Antibody replacements against a DUF951 domain-containing protein

A tryptophan, the only one in the target sequence, sits on a strand of this DUF951 domain-containing protein from Bacillota, in a site that mixes hydrophobic and charged side chains.

Target sequence: MPIKFEIGDVVELKKNHPCGGNTFEIMRIGMDFRIKCFTCDKQLWIERAELERRLKKHISKDEAKK

Starting antibody Fv: VH: QVQLVQSGAEVKKPGSSVKVSCKASGGSFSTHYIHWVRQAPGQGLEWMGGIYPGFGLTDYNQRFKGRVTITADESTSTAYMELSSLRSEDTAVYYCARGGDYEELDSVFVYWGQGTLVTVSS VL: DIVMTQTPLSLSVTPGQPASISCRSSQSLLNIIGNNDLHWYLQKPGQSPQLLIYFASNRFSGVPDRFSGSGSGTDFTLKISRVEAEDVGVYYCMQDLTPPMTFGQGTKLEIK

In silico complex, binder last:
Amino acid sequence: MPIKFEIGDVVELKKNHPCGGNTFEIMRIGMDFRIKCFTCDKQLWIERAELERRLKKHISKDEAKK
Amino acid sequence: QVQLVQSGAEVKKPGSSVKVSCKASGGSFSTHYIHWVRQAPGQGLEWMGGIYPGFGLTDYNQRFKGRVTITADESTSTAYMELSSLRSEDTAVYYCARGGDYEELDSVFVYWGQGTLVTVSS
Amino acid sequence: DIVMTQTPLSLSVTPGQPASISCRSSQSLLNIIGNNDLHWYLQKPGQSPQLLIYFASNRFSGVPDRFSGSGSGTDFTLKISRVEAEDVGVYYCMQDLTPPMTFGQGTKLEIK
């Protein structure tokens, strides 16, 4: 089953960003995703397959607000 | 001052591979995208792909899928583009480019290498 | 892929006269923050490309103020108020809204 991602969702990835953070907000969705690191605000492009491969935890935007 | 210096011109036979290097200086290598853009003689610019070295992320133009491999060596601040199964239409100048310093400019090509001519002679 | 279409493809201008180059995208380049992900480059003869305008209308550092960009959505324009000899080259628009990054075909500017 493909994972449904929405803009504003939060993903925790298995590999840390060089700043040490591992939690990202989804900013854009398509074949490639734009994600923003919560720790340093760096934005990155990541292909869907790679995002899914690295995914540790997926938090919907509604849950992330609470 | 950010500078990108590329390896020298190459002449290749069809079916072989080429690996072009791009050495970056004057900035943080691991936290900025390095992009590859090519230009066939008399033609426009074509984005091939890019790499974000510090997170091991690559992004490829699907037109080159299976033939292009982009890598980076953080210890030498050098990015590489390898194009395999060369054809005569791959004759082009290959540029590396880096985005601007601000987050929103990471795919706005502010800094360019001098270009590397790859000639594929049949 | 987003298709970028430039017109004209060639432009011959008397020095001191204005020039205008159009770029159209196959879909809107307006991003969620309100910026247009449309950028202009100049490639002078024998040189690497150089950035002129980013986000449709912002001049990059060191670019003369005779260069201006405008437009939104799918229609964009680069204007040179008074063309000088050093402006000769090929002008490209590019989008980075979504990969693959794509360029227009280029507009060659010549002095007549």

Every structure and binding effect here, however believable, is computed and has not been measured. Residues are numbered sequentially along VH, VL and the target, without an antibody numbering scheme. Each mutant is made from and compared with the current lead, initially the starting Fv.

1. Q: What follows from Y33Q in CDR-H1 together with F55N in CDR-H2, both in VH? A: Predicted affinity is lower. VH Tyr33 rests on target Leu44 and hydrogen-bonds to the Trp45 backbone, while VH Phe55 nestles among target Leu13, Phe24, Leu44 and the Lys15 to Pro18 loop. Small amides probably cover these surfaces poorly, but the mutant cannot be placed reliably, and neither replacement is isolated.

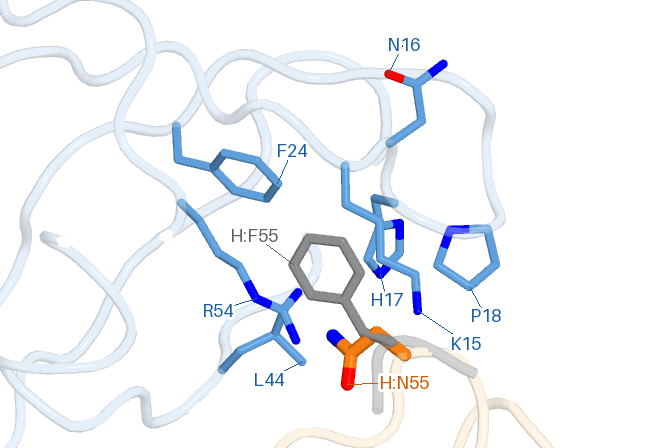
VH F55N overlaid on the earlier pose, with the old side chain gray, the new one orange, and target residues including His17, Phe24 and Leu44 blue. The close-ups each come from a single predicted structure, whose polar contacts are dashed; the text goes by what most predictions agree on, which may be fewer bonds.

2. Q: How does VH E103R in CDR-H3 fare alongside VL P99V in CDR-L3? A: The pair is predicted to destabilize the complex. VH Glu103 forms a salt bridge with target Lys42, and VL Pro99 lies against target Asp32 and Trp45. The new pose is uncertain, so the contacts cannot assign blame.

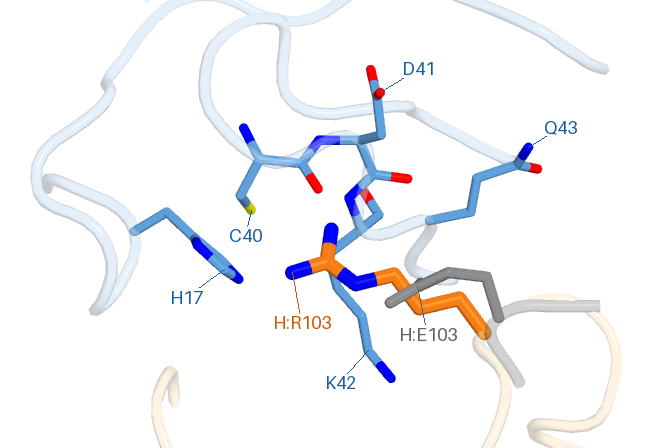
VH E103R overlaid on the earlier pose, near target Asp41, Lys42 and Gln43.

3. Q: What does VH Y33K do alone? A: It lowers predicted affinity. No dependable pose emerges, but a flexible, charged lysine seems a poor substitute for a flat ring against target Leu44.

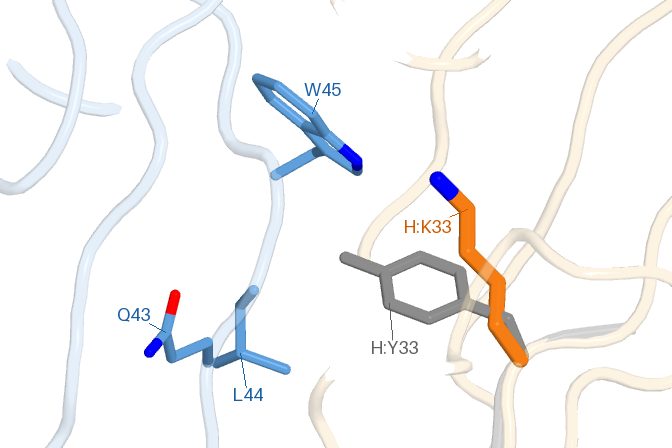
VH Y33K overlaid on the earlier pose, with target Gln43, Leu44 and Trp45.

4. Q: What about the charge reversal VH E103K? A: It is predicted to stabilize the complex greatly, and this mutant becomes the current lead. Glutamate's salt bridge to target Lys42 and hydrogen bond to the Gln43 backbone disappear. Lysine instead lies along target Asp41 and Lys42 and hydrogen-bonds to the Cys40 backbone. Its slender chain and positive tip may suit the surroundings of Asp41. Whether charge alone suffices is unclear, since arginine appears only in the unfavorable pair of mutant 2.

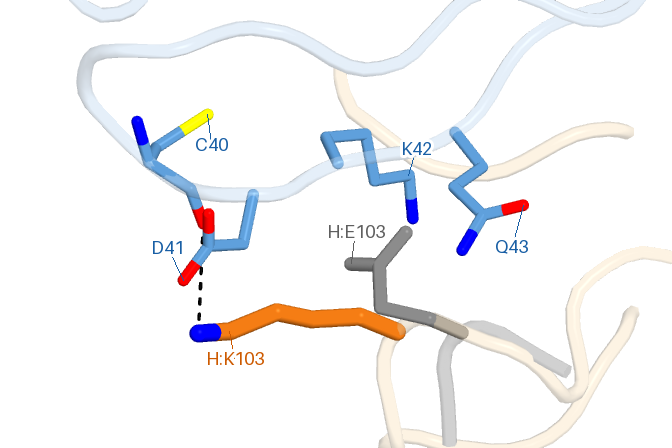
VH E103K beside target Cys40, Asp41, Lys42 and Gln43.

5. Q: How does VH Y33K behave in this new background? A: Predicted affinity is much lower. Here the tyrosine contacts both target Leu44 and Trp45 and keeps its hydrogen bond to the Trp45 backbone. Lysine again leaves the pose unresolved, plausibly because it cannot do both jobs.

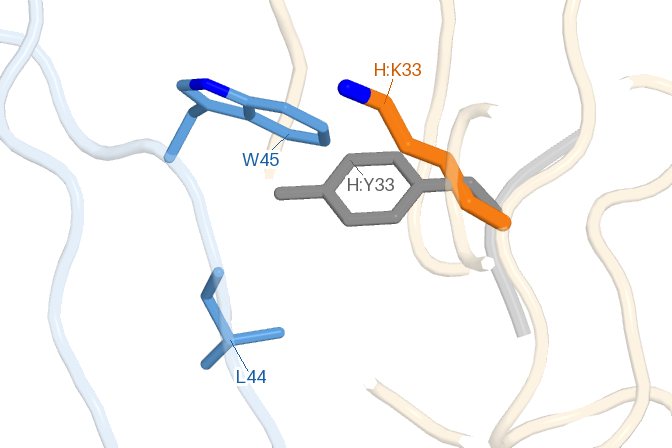
VH Y33K overlaid on the earlier pose, with target Leu44 and Trp45.

6. Q: What happens with VL M101R in CDR-L3? A: Strong destabilization of the complex is predicted. Methionine offers target Trp45 a nonpolar surface, whereas arginine brings a positive charge close to target Arg34. Repulsion and lost packing probably outweigh a new salt bridge between VH Lys65 and target Glu47.

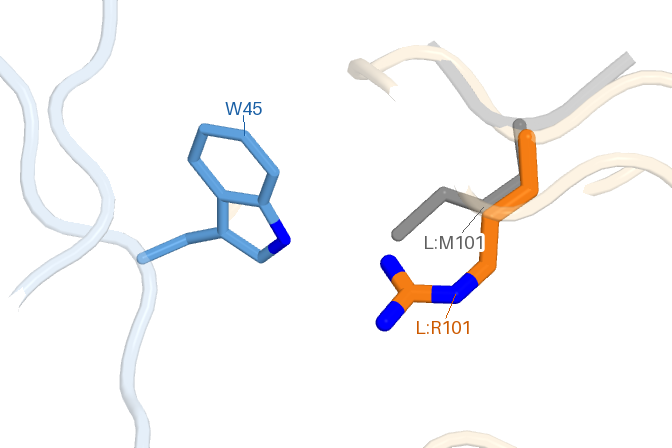
VL M101R next to target Trp45.

7. Q: And VH Y33V combined with VL I33F in CDR-L1? A: This mutant has far lower predicted affinity. Valine lacks the tyrosine's reach and its hydroxyl for bonding to the target Trp45 backbone, while phenylalanine adds bulk where VL Ile33 meets target Met27. Either could matter, and there is no trustworthy pose to separate them.

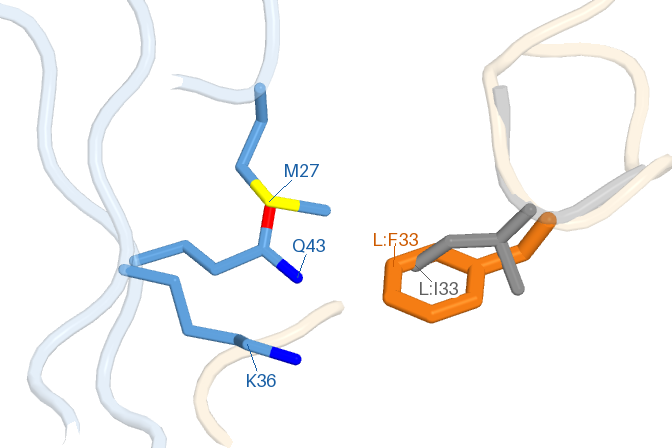
VL I33F overlaid on the earlier pose, with target Met27, Lys36 and Gln43.

8. Q: What comes of VH Y52Q in CDR-H2 plus VL T98L in CDR-L3? A: Together they are predicted to destabilize the complex severely. VH Tyr52 hydrogen-bonds to target His17 and presses against His17, Lys42 and Leu44, whereas VL Thr98 only grazes target Arg28 and Trp45. The tyrosine has more to lose, but the replacements come together and their new contacts are uncertain.

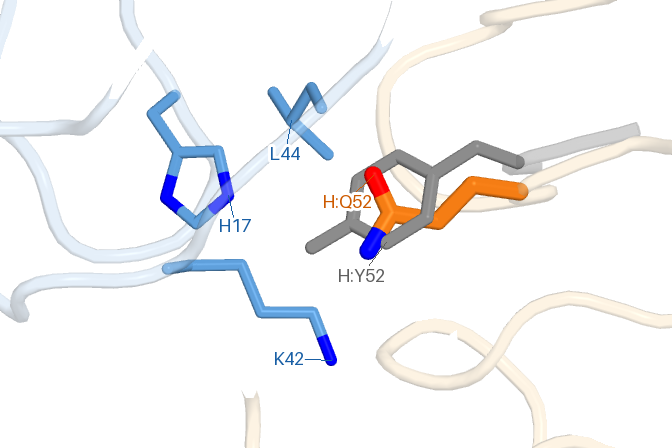
VH Y52Q overlaid on the earlier pose, among target His17, Lys42 and Leu44.

9. Q: What is the effect of VH T58N in CDR-H2? A: Predicted affinity is lower. Threonine and asparagine both merely brush target Glu47, so the contacts do not explain the loss.

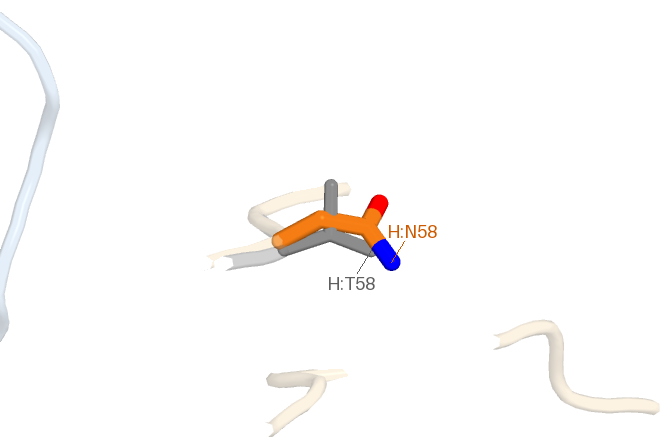
VH T58N, with no target residue close enough to draw.

10. Q: How does VH G56D, in the same loop, compare? A: Predicted affinity is higher, and the replacement joins the current lead. Aspartate keeps glycine's backbone hydrogen bond to target Arg54 and adds a salt bridge to target Lys15. A negative charge appears to complement this basic part of the site.

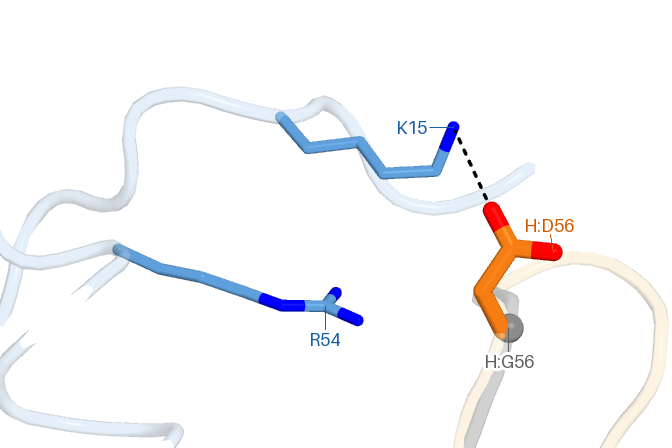
VH G56D with target Lys15 and Arg54.

11. Q: What does VH T31E do in CDR-H1? A: It is predicted to destabilize the complex. The backbone hydrogen bond to target Lys42 survives, but threonine's contact with target Pro18 goes. Elsewhere, VL Met101 loses its packing on target Trp45, while VH Asp56 settles against target Lys15. The compact threonine may simply fit the proline ring better than a long acid does.

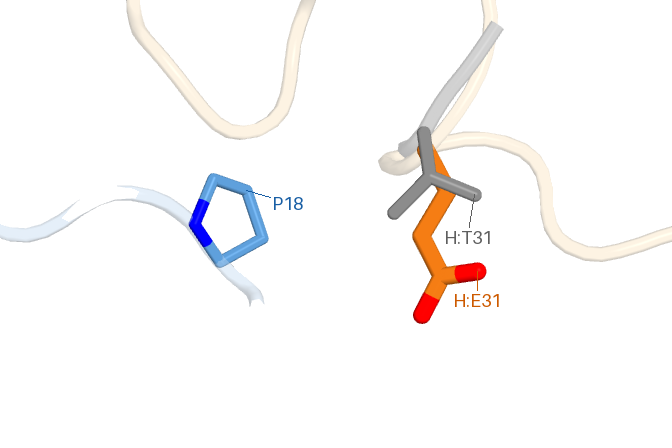
VH T31E beside target Pro18.

12. Q: What if CDR-L3 carries both VL L97V and VL P99L? A: Predicted affinity is much lower. The pose shifts: VL position 97 leaves target Arg28 for His17 and Pro18, and VL position 99 leaves target Asp32 and Trp45 for Lys42. VH Thr31 loses target Pro18, VH Phe55 loses target Leu13, and VL Thr98 loses target Arg28. This rearrangement probably underlies the loss, though it cannot be pinned on either replacement.

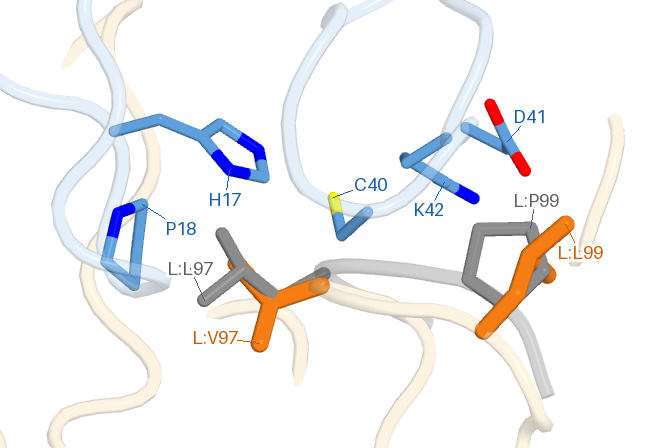
VL L97V and P99L near target His17, Pro18 and Lys42, with the old binder overlaid on the new pose.

13. Q: Where does VH G54W in CDR-H2 leave the design? A: Predicted affinity is essentially unchanged, so the current lead stays. Glycine scarcely reaches the target, while tryptophan covers target Lys15, His17 and Pro18 and makes hydrogen bonds with Lys15 and the Asn16 backbone. VH Lys103 gains a salt bridge to target Asp41, but VH Asp56 loses its bridge to Lys15. These changes may cancel.

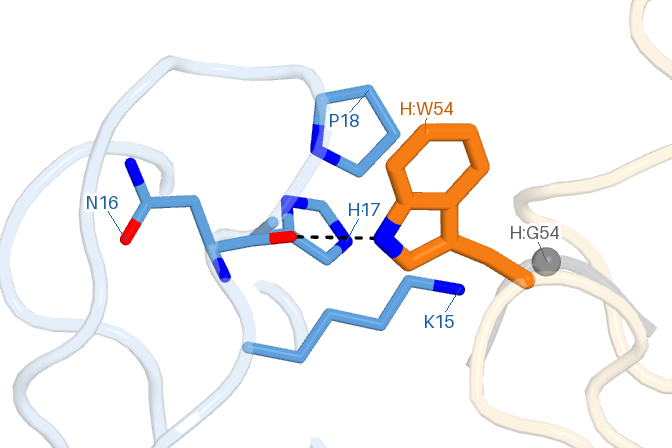
VH G54W against target Lys15, Asn16, His17 and Pro18.

14. Q: How about VH L57V, also in CDR-H2? A: It is predicted to destabilize the complex greatly. Leucine spans target Leu44 and Ile46, but the shorter valine reaches only Ile46. VH Asp56 also loses its salt bridge to target Lys15, and VH Asp106 switches its own from target Lys42 to Arg34. Leucine's extra carbon may help seat the whole loop.

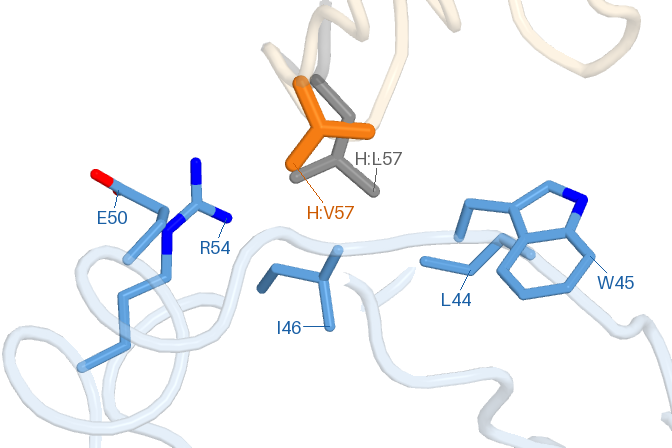
VH L57V near target Leu44, Trp45 and Ile46.

15. Q: What results from VH G99E in CDR-H3 with VL P99L? A: The pair is predicted to stabilize the complex, and both enter the current lead. Glycine has no lasting target contact, whereas VH Glu99 forms a salt bridge with target Lys42. VL Leu99 keeps proline's contacts with target Asp32 and Trp45. VH Lys103 trades packing on target Lys42 for a salt bridge to Asp41, and VH Asp106 and Ser107 gain hydrogen bonds to the target Gln43 backbone and Arg34, respectively. VH Asp59 also no longer crowds the like-charged target Glu47. Better charge pairing is a plausible cause, but neither replacement is tested alone.

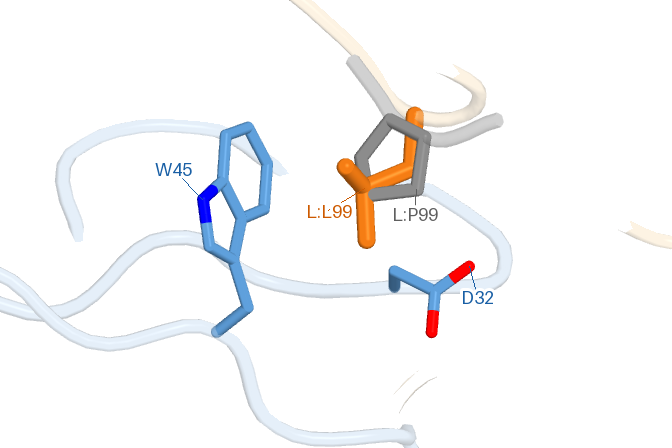
VL P99L with target Asp32 and Trp45.

16. Q: What does VH Y52D do? A: Predicted affinity is far lower. Aspartate loses tyrosine's hydrogen bond and packing with target His17 and only skims Lys42 and Leu44, while VH Thr31 loses contact with target Pro18. Consistent with mutant 8, this position seems to need the ring's size, even with a lysine nearby to attract an acid.

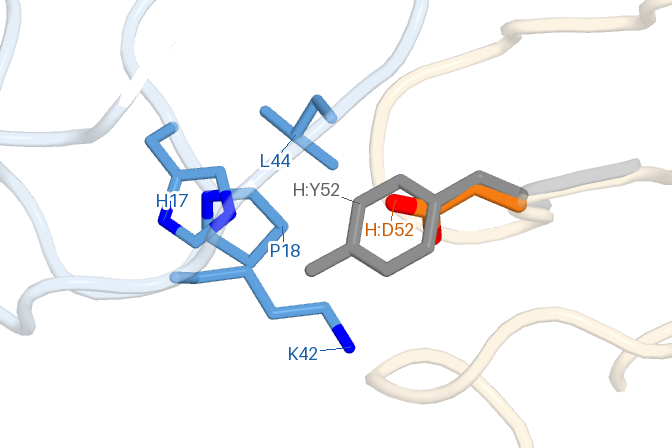
VH Y52D among target His17, Pro18, Lys42 and Leu44.

The best design overall is mutant 15, carrying VH G56D, G99E and E103K with VL P99L. Its predicted affinity is far higher than that of the starting Fv, and its interface is modelled with confidence.

Final sequence: VH: QVQLVQSGAEVKKPGSSVKVSCKASGGSFSTHYIHWVRQAPGQGLEWMGGIYPGFDLTDYNQRFKGRVTITADESTSTAYMELSSLRSEDTAVYYCAREGDYKELDSVFVYWGQGTLVTVSS VL: DIVMTQTPLSLSVTPGQPASISCRSSQSLLNIIGNNDLHWYLQKPGQSPQLLIYFASNRFSGVPDRFSGSGSGTDFTLKISRVEAEDVGVYYCMQDLTLPMTFGQGTKLEIK

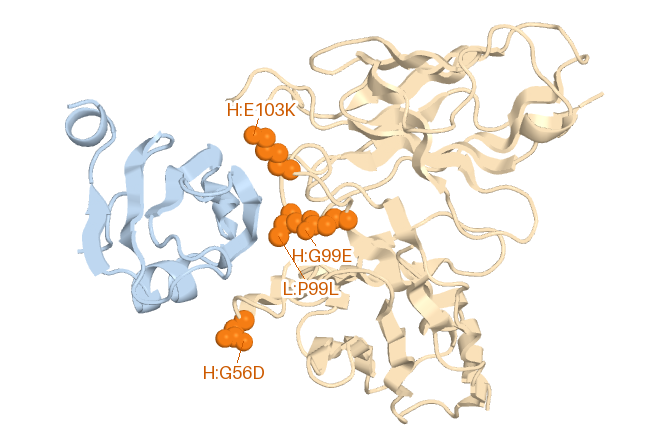
The whole final complex, with the target pale blue, the binder pale orange and side chains that differ from the start as orange spheres.

What, then, does this target want? The predictions favor an aromatic and hydrophobic core around target Leu44: tyrosines at VH 33 and 52 that both pack and hydrogen-bond, and a leucine at VH 57 that also reaches target Ile46. VH Phe55 makes broad contact there too, though it is never replaced alone.

Around that core, they favor charges matched to their neighbors: lysine at VH 103 by target Asp41, aspartate at VH 56 by target Lys15, and glutamate at VH 99 by target Lys42, the last supported only together with leucine at VL 99 against target Trp45.

They argue against shrinking or charging the core, placing arginine at VL 101 near target Arg34, exchanging VH Thr31 for glutamate or VH Thr58 for asparagine, and combining VL L97V with P99L. Added contact alone, as with tryptophan at VH 54, need not raise predicted affinity.